Scientist: This site poses a mixed chemical problem: a binder has to cover exposed hydrophobic side chains while accommodating the acids and lysines among them. The target is a bacterial RelE/ParE family toxin from a type II toxin-antitoxin system.

Its sequence is MENVDIIALPQFTKEILQLSKKYASLEKDFENLLSELKNNPFSGNSLGHNCYKVRMKISAKQSGKSGEARVITCVKIIERRIFLVSIYDKAERETITKKEIESILKLSGTYNETKN

The starting design, a 93-residue minibinder, is MKKYRLKKEVPYDNKEEFEGEITKVIKDFIASEGLTEEEAKEELEKVKKRVREILGEKAGEVIEIDVKIRIILIILFSQYPRLVGEFFEEVEE

Co-folded model of the target and the binder:
């Protein structure tokens, strides 16, 4: 049972808008991603500190791994919130650093002090 | 611009509370645009008006929704169990 809020951070919002202008299918692909996250908030590969890297198919692209985007999420379990931190086209960027993720979280005011 | 048909009216459970959520989502979206404070205020009211118009449309009507507003609606409806795909269908020109 998942009663989670999905919150798009400003960086993600900028990036999803750019991708939506590039790929006609992206809005539908994004809807599918949100449904996936509602059903499984911890979807994807853990990056530590409750952050995850989730694969999102870009249906308008050809098949294969380059036909996907990567979505960075941060899950605040107690608050029942999933933050959409960043999204990037895998063909244009291989990965995102932990420092970049932390910077995005701090700018949005959603940075969670981890136990380190 | 893409055209959409509203399959059914978008329900409001608490109109004032829902308006607050609309405003928050729109403010977050506009913050990413790098506008001046004056430009951001004008854009906020313009986008809020458009979202209210869309949410107030009657079922069966065809409306044009630009990509920015469509993304905002998808995010907004993610906070409510009624998904955007449940309420809108894309139509061809």
């Amino acid at each position: 049972m998942e009663n989670v809020d999905i919150i798009a951070l400003p960086q993600f919002t900028k990036e999803i808008l750019q991708l939506s202008k590039k790929y006609a299918s992206l809005e539908k692909d994004f809807e599918n991603l949100l449904s996936e996250l509602k059903n499984n908030p911890f979807s994807g590969n853990s990056l530590g500190h409750n952050c995850y890297k989730v694969r999102m198919k870009i249906s308008a692209k050809q098949s294969g791994k380059s036909g996907e985007a990567r979505v960075i999420t941060c899950v605040k379990i107690i608050e029942r919130r999933i933050f959409l931190v960043s999204i990037y086209d895998k063909a244009e960027r291989e990965t995102i650093t932990k420092k970049e993720i932390e910077s995005i979280l701090k700018l949005s005011g959603t940075y969670n002090e981890t136990k380190n | 611009m893409k055209k959409y048909r509203l399959k059914k009216e978008v329900p409001y459970d608490n109109k004032e509370e829902f308006e607050g959520e609309i405003t928050k989502v729109i403010k977050d979206f506009i913050a990413s645009e790098g506008l001046t404070e004056e430009e951001a205020k004008e854009e906020l009211e313009k986008v809020k008006k458009r979202v209210r118009e869309i949410l107030g449309e009657k079922a069966g009507e065809v409306i044009e929704i630009d990509v920015k507003i469509r993304i905002i609606l998808i995010i907004l409806f993610s906070q409510y169990p009624r998904l955007v795909g449940e309420f809108f269908e894309e139509v061809e020109e």

Colleague: Every structure and outcome here is computed, so the verdicts reflect predicted interface quality and not measured affinity. Each mutant is built from the best design so far, the incumbent, and compared with it.

Scientist: What do the binder substitutions K2Y, D28W and I71S do?

Colleague: Computed binding goes down sharply. Originally, K2 on the first strand forms a salt bridge with target E27, I71 on the third helix rests against target I16, and D28 on the first helix has no stable partner. The mutant cannot be placed reliably, perhaps because it gives up both a charge pair and hydrophobic packing.

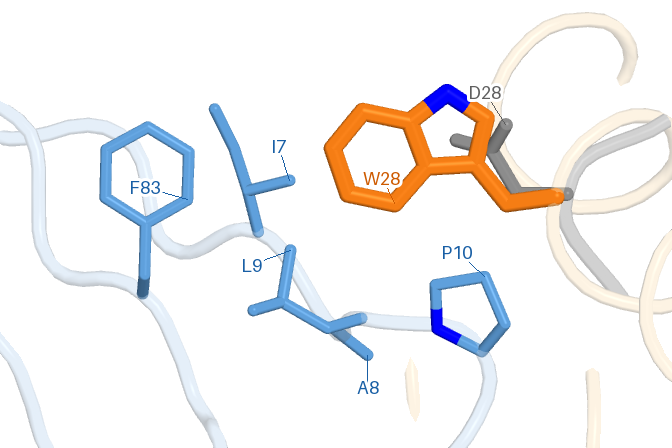
D28W near target A8, L9 and P10, with the old side chain gray, the new one orange and target residues blue. Only one of the repeated predictions is pictured each time, with dashes for its possible hydrogen bonds; the text goes by what most predictions agree on, which may be fewer bonds.

Scientist: And K2I alone?

Colleague: It scores below the incumbent. K2 hydrogen-bonds to the backbone of target A24 besides pairing with target E27. An isoleucine side chain can do neither, which probably explains the loss, though its placement is uncertain.

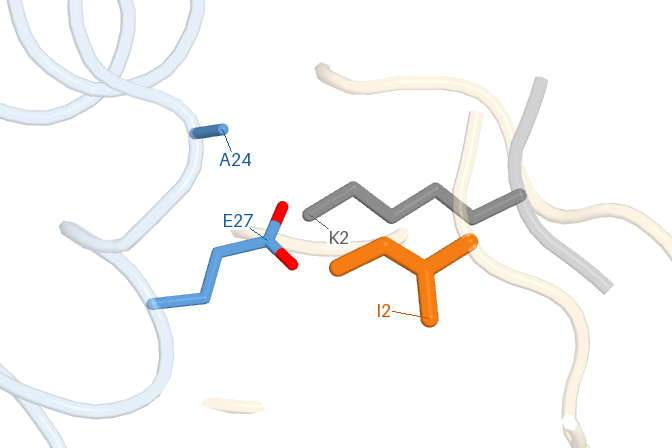
K2I beside target A24 and E27.

Scientist: What about D28M?

Colleague: The modelled interface improves greatly, making this the incumbent. Where aspartate has no lasting contact, M28 lies against target P10 and its backbone hydrogen-bonds to target T13. Binder A31 also reaches that proline. A flexible, nonpolar side chain seems to suit the proline ring in this arrangement.

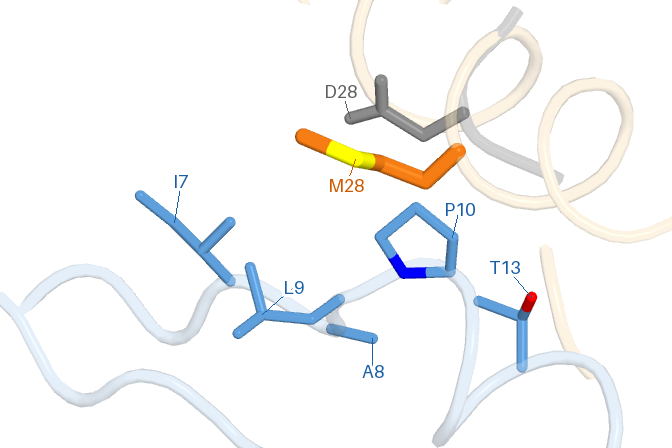
D28M near target A8, P10 and T13.

Scientist: How do Y4W, M28N and I74F fare?

Colleague: They are predicted to destabilize the complex severely. In the incumbent, Y4 grazes target E27, M28 covers target P10, and I74 on the third helix fits among target E27, F30 and E31. Phenylalanine may crowd that spot, but no dependable arrangement emerges to show it.

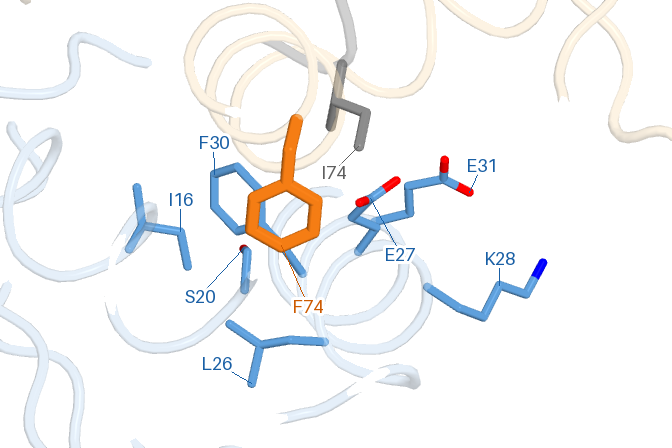
I74F among target E27, F30 and E31.

Scientist: Suppose the substitutions are I74Q, S78A and G85S.

Colleague: That mutant scores far below the incumbent. It alters the I74 packing, along with S78, which touches target L34, and G85, a loop residue without a steady partner. Its docking is unresolved, so the contacts cannot identify the cause.

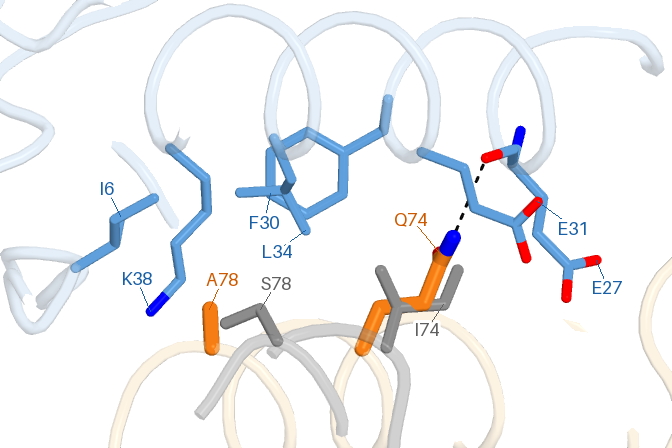
I74Q and S78A near target F30, E31, L34 and K38.

Scientist: What follows from F29M, K68Q and E86M?

Colleague: The modelled interface deteriorates badly. F29 on the first helix covers target T13 and L17, K68 on the third leans on the same leucine, and loop residue E86 has no regular contact. Disturbed packing around target L17 is plausible, although the mutant's position is unclear.

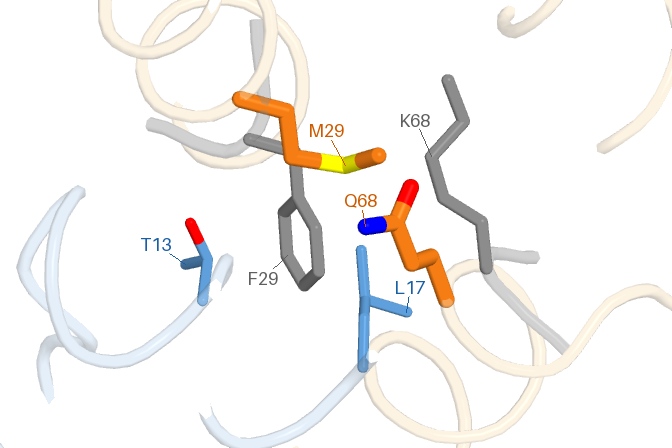
F29M and K68Q beside target T13 and L17.

Scientist: And S32G, R70M and Q79R?

Colleague: Computed binding is essentially unchanged, so the incumbent stays. R79 adds a salt bridge to target D5, while M70 still touches target E27 but loses the arginine's salt bridge. Binder positions 28, 31 and 32 let go of target P10, and K2 pairs with target E27. Gains and losses may cancel.

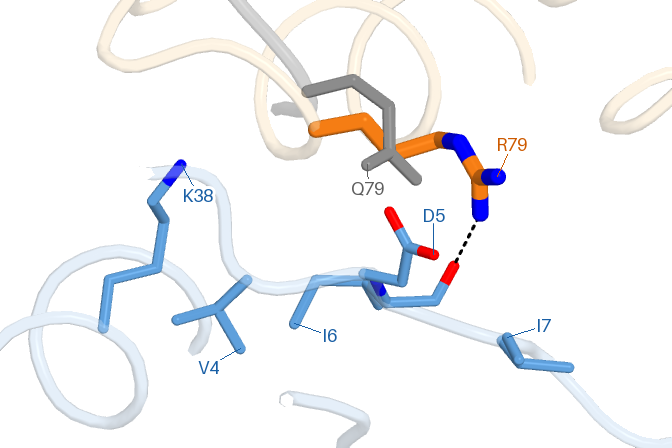
Q79R near target D5, I6 and I7.

Scientist: What happens with I74N, I75L and Q79W?

Colleague: They are predicted to weaken binding greatly. Both isoleucines contact target F30 in the incumbent, and Q79 hydrogen-bonds to the backbone of target I6. Reshaping so much of the third helix may spoil its fit; no trustworthy binding mode remains.

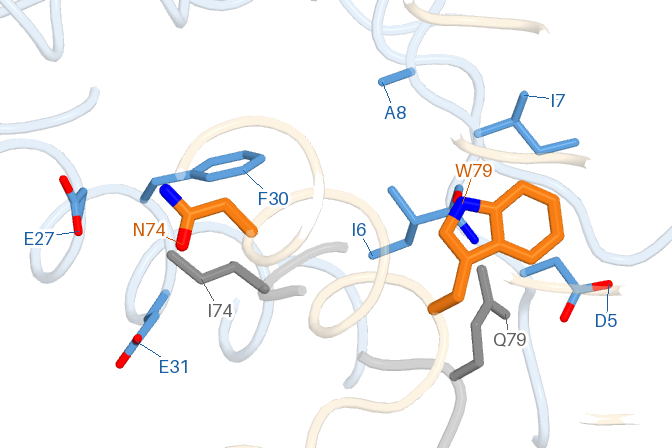
Q79W and I74N near target D5, I6, F30 and E31.

Scientist: Consider K68F, R70Q and I74L.

Colleague: Computed binding goes down steeply. Glutamine cannot keep the salt bridge from R70 to target E27, and the other substitutions reshape side chains lying on target L17 and F30. Any of them could contribute, as the new contacts are undetermined.

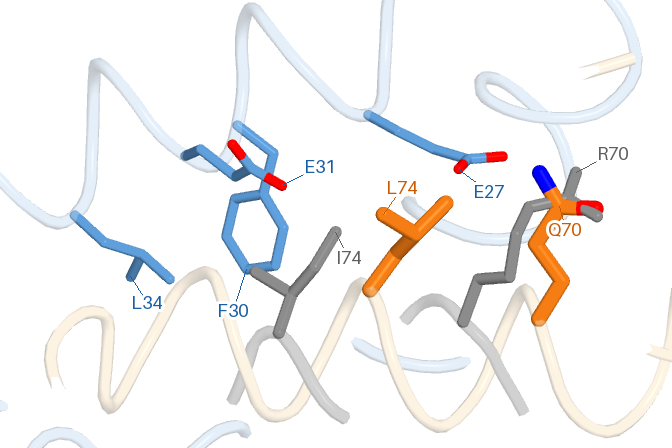
I74L and R70Q beside target E27, F30 and E31.

Scientist: How about S78A, Q79R and P81G?

Colleague: These are predicted to stabilize the complex, and all are carried forward. A78 retains serine's packing on target L34 and its backbone hydrogen bond to target K38, which loop residue G81 now brushes. R79 keeps the bond to the backbone of target I6 and adds a salt bridge to target D5. That charge pair may help, but it is not tested alone.

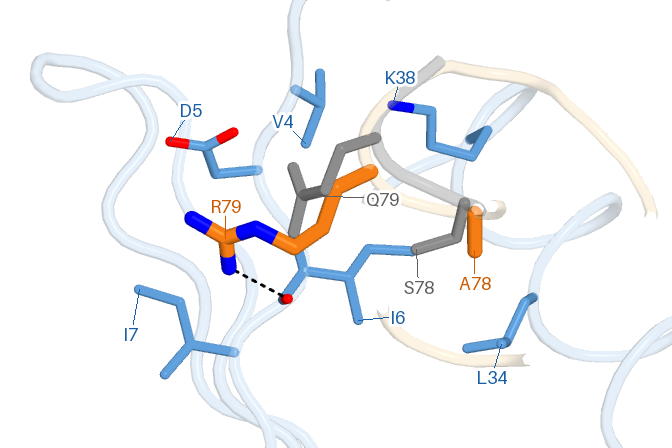
Q79R and S78A near target D5, I6, L34 and K38.

Scientist: What do M28D, A40F and I74Q give?

Colleague: A mutant that scores well below the incumbent. It replaces nonpolar side chains at M28, here on target A8 and P10, and at I74, on target F30. A40 on the second helix has no consistent contact. Without a credible placement, lost hydrophobic packing is only a guess.

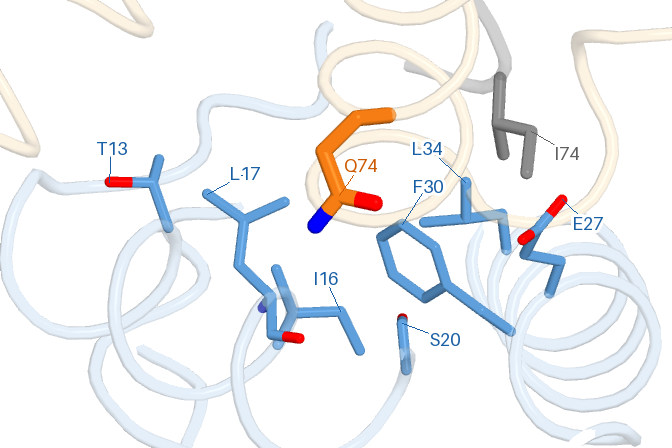
I74Q near target I16, E27 and F30.

Scientist: And M28W, I75L and A78G?

Colleague: The modelled interface deteriorates markedly. W28 meets target L9 and P10 but lacks the bond to target T13, while L75 stays on target F30. G78 loses target L34 and K38, and R79 loses its bond to target I6. Glycine may loosen this end of the helix.

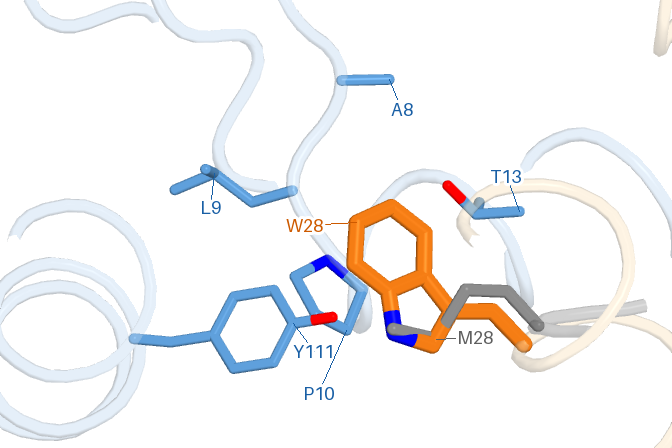
M28W near target L9, P10 and T13.

Scientist: Where do M28L, R79M and L83I land?

Colleague: Below the incumbent, with computed binding going down. L28 keeps only target P10, M79 gives up the salt bridge to target D5 and the bond to target I6, and loop residue I83 merely skims target E31, where leucine sits closely. The missing polar interactions probably contribute.

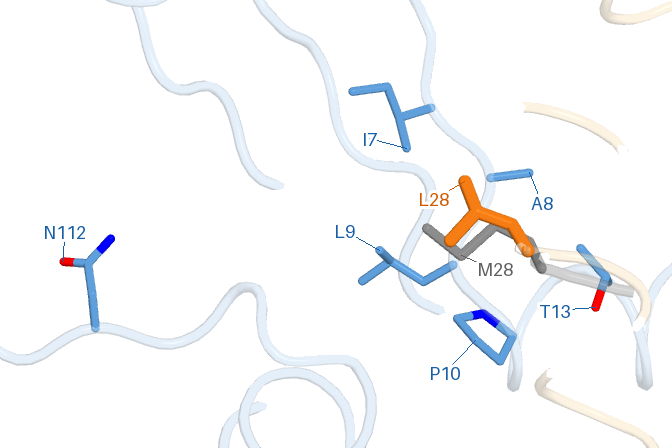
M28L near target A8, P10 and T13.

Scientist: What does K7I do?

Colleague: It scores level with the incumbent and is not kept. Neither lysine nor isoleucine at this loop position engages the target steadily, which likely explains the indifference.

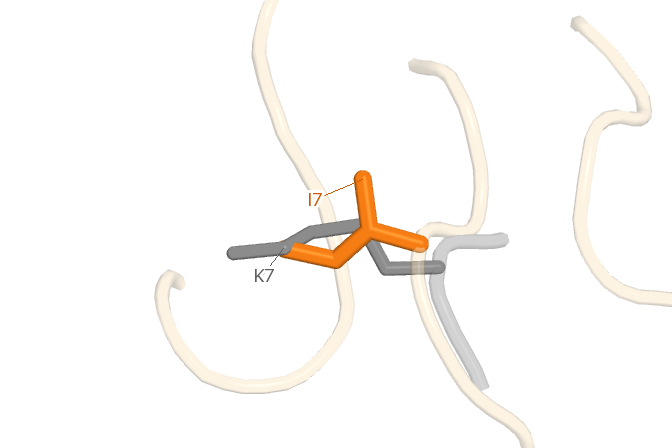
K7I, with no target residue close enough to draw.

Scientist: And F29V, A31D and I71L?

Colleague: They are predicted to weaken binding. The smaller V29 keeps target T13 but loses target L17, and binder positions 31 and 32 come off target P10. L71 stays on target L17 while trading target I16 for S20 and E27. Poorer coverage of nonpolar surface may be responsible.

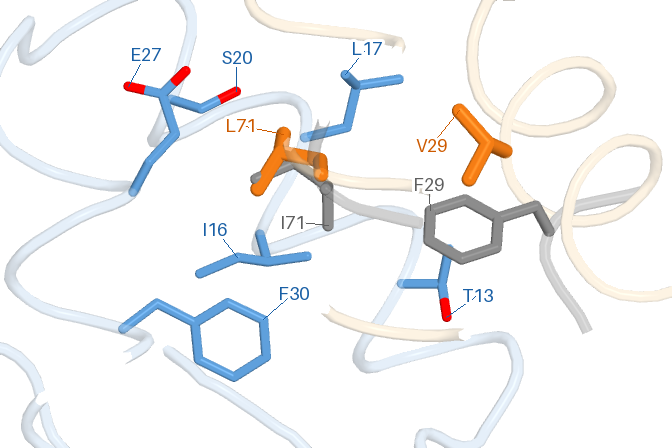
I71L and F29V near target T13, I16, L17 and S20.

Scientist: What comes of R70M, I74Q and R82E?

Colleague: Computed binding goes up, and this becomes the incumbent. The binder shifts, and Q74 still lies against target E27 and F30 while hydrogen-bonding to target E31 and the backbone of target E27. M70 loses the salt bridge to target E27, K2 gains one, and loop residue E82 lightly touches target N3 and K38. Since I74Q also appears in two much poorer mutants, its amide may fit only with suitable neighbours or in this shifted position.

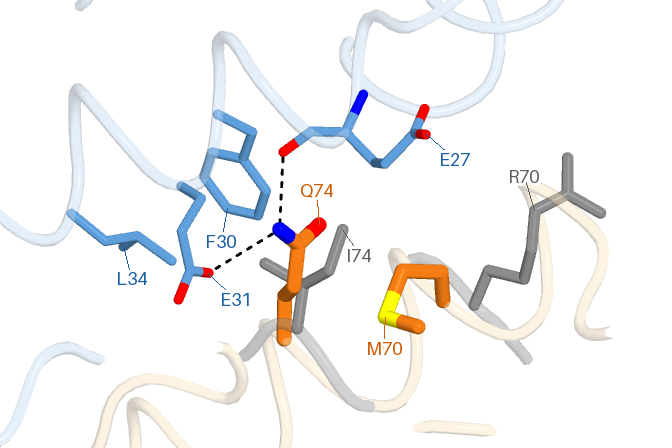
I74Q and R70M beside target E27, F30 and E31.

Scientist: How do M28D, F29A and E86D compare?

Colleague: They score above the incumbent and are carried forward. D28 sits on target P10 and T13 as methionine does, A29 has only a light touch on target T13 and L17, and D86 loses a faint contact with target K38. Meanwhile I71 gains target L17 and I75 gains target T13. Removing the phenyl ring may let the third helix settle closer, and methionine's earlier advantage over aspartate appears to depend on its surroundings.

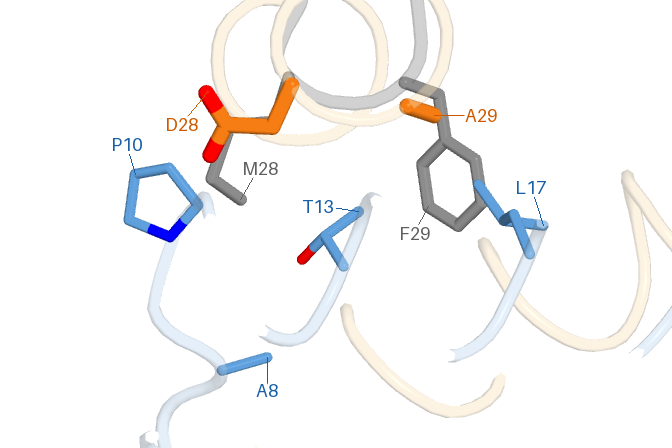
M28D and F29A near target P10, T13 and L17.

Scientist: What about Y4Q, A78K and E90W?

Colleague: These are predicted to destabilize the complex strongly. Y4 is marginal at target E27, but A78 nestles between target I6 and L34, and E90 on the third strand forms a salt bridge with target K28. Lysine may be too long for position 78, and tryptophan cannot keep that bridge, though the mutant's geometry is unsettled.

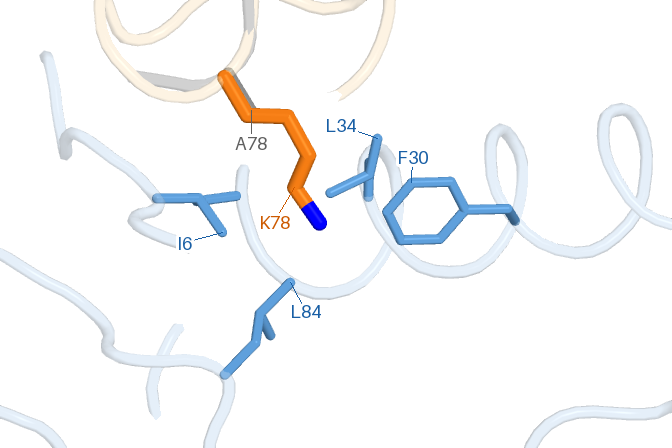
A78K near target I6, F30 and L34.

Scientist: And I30L, S32G and Y80Q?

Colleague: Computed binding holds steady, so none is adopted. Binder position 30 has no firm contact either way, and position 80 only grazes target D5. G32 eases off target K14 while R79 gains target I7, apparently a minor exchange.

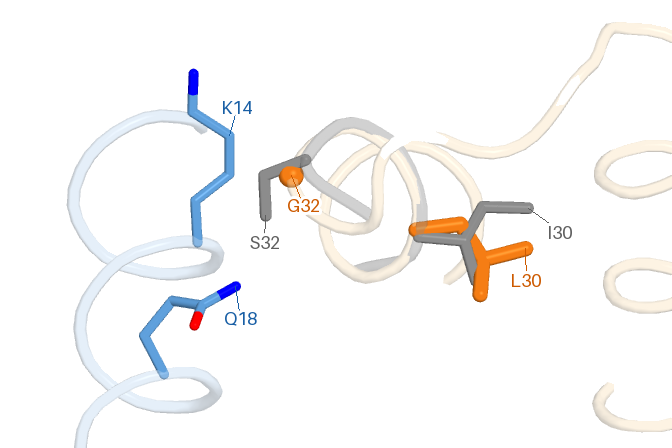
S32G and I30L with target K14 and Q18.

Scientist: Which design is best overall?

Colleague: The one carrying F29A, R70M, I74Q, S78A, Q79R, P81G, R82E and E86D, with position 28 back at aspartate. It scores far above the start, and its interface is confidently predicted.

Its sequence is MKKYRLKKEVPYDNKEEFEGEITKVIKDAIASEGLTEEEAKEELEKVKKRVREILGEKAGEVIEIDVKIMIILQILFARYGELVGDFFEEVEE

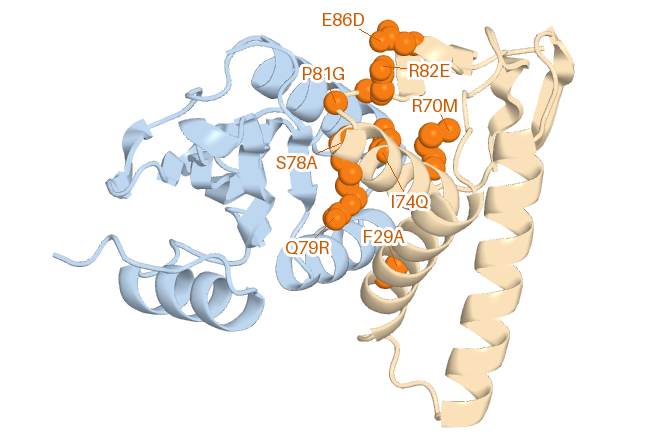
The final complex, with the target pale blue, the binder pale orange and side chains differing from the start as orange spheres.

Scientist: So what does this target want from a binder?

Colleague: The predictions favor a helix with a hydrophobic centre: I71 on target I16 and L17, and I75 on target A8, T13 and F30. Beside it, position 74 takes isoleucine or, in a suitable setting, a glutamine that hydrogen-bonds to target E27 and E31. A small alanine at 78 and arginine at 79 bring the binder's backbone against that of target I6, and the following loop meets target E31, L34 and K38.

At the rim, they favor complementary charges, with K2 facing target E27 and E90 facing target K28. Position 28 should cover target P10, using methionine in the early setting or aspartate alongside A29 in the later one.

They disfavor a nonpolar replacement for K2. Other things to avoid are serine or leucine at 71, phenylalanine at 74, glycine or lysine at 78, and methionine or tryptophan at 79. Those warnings are less certain because they come from combined substitutions, and as I74Q and M28D show, the same substitution can belong to both a poorer and a better design.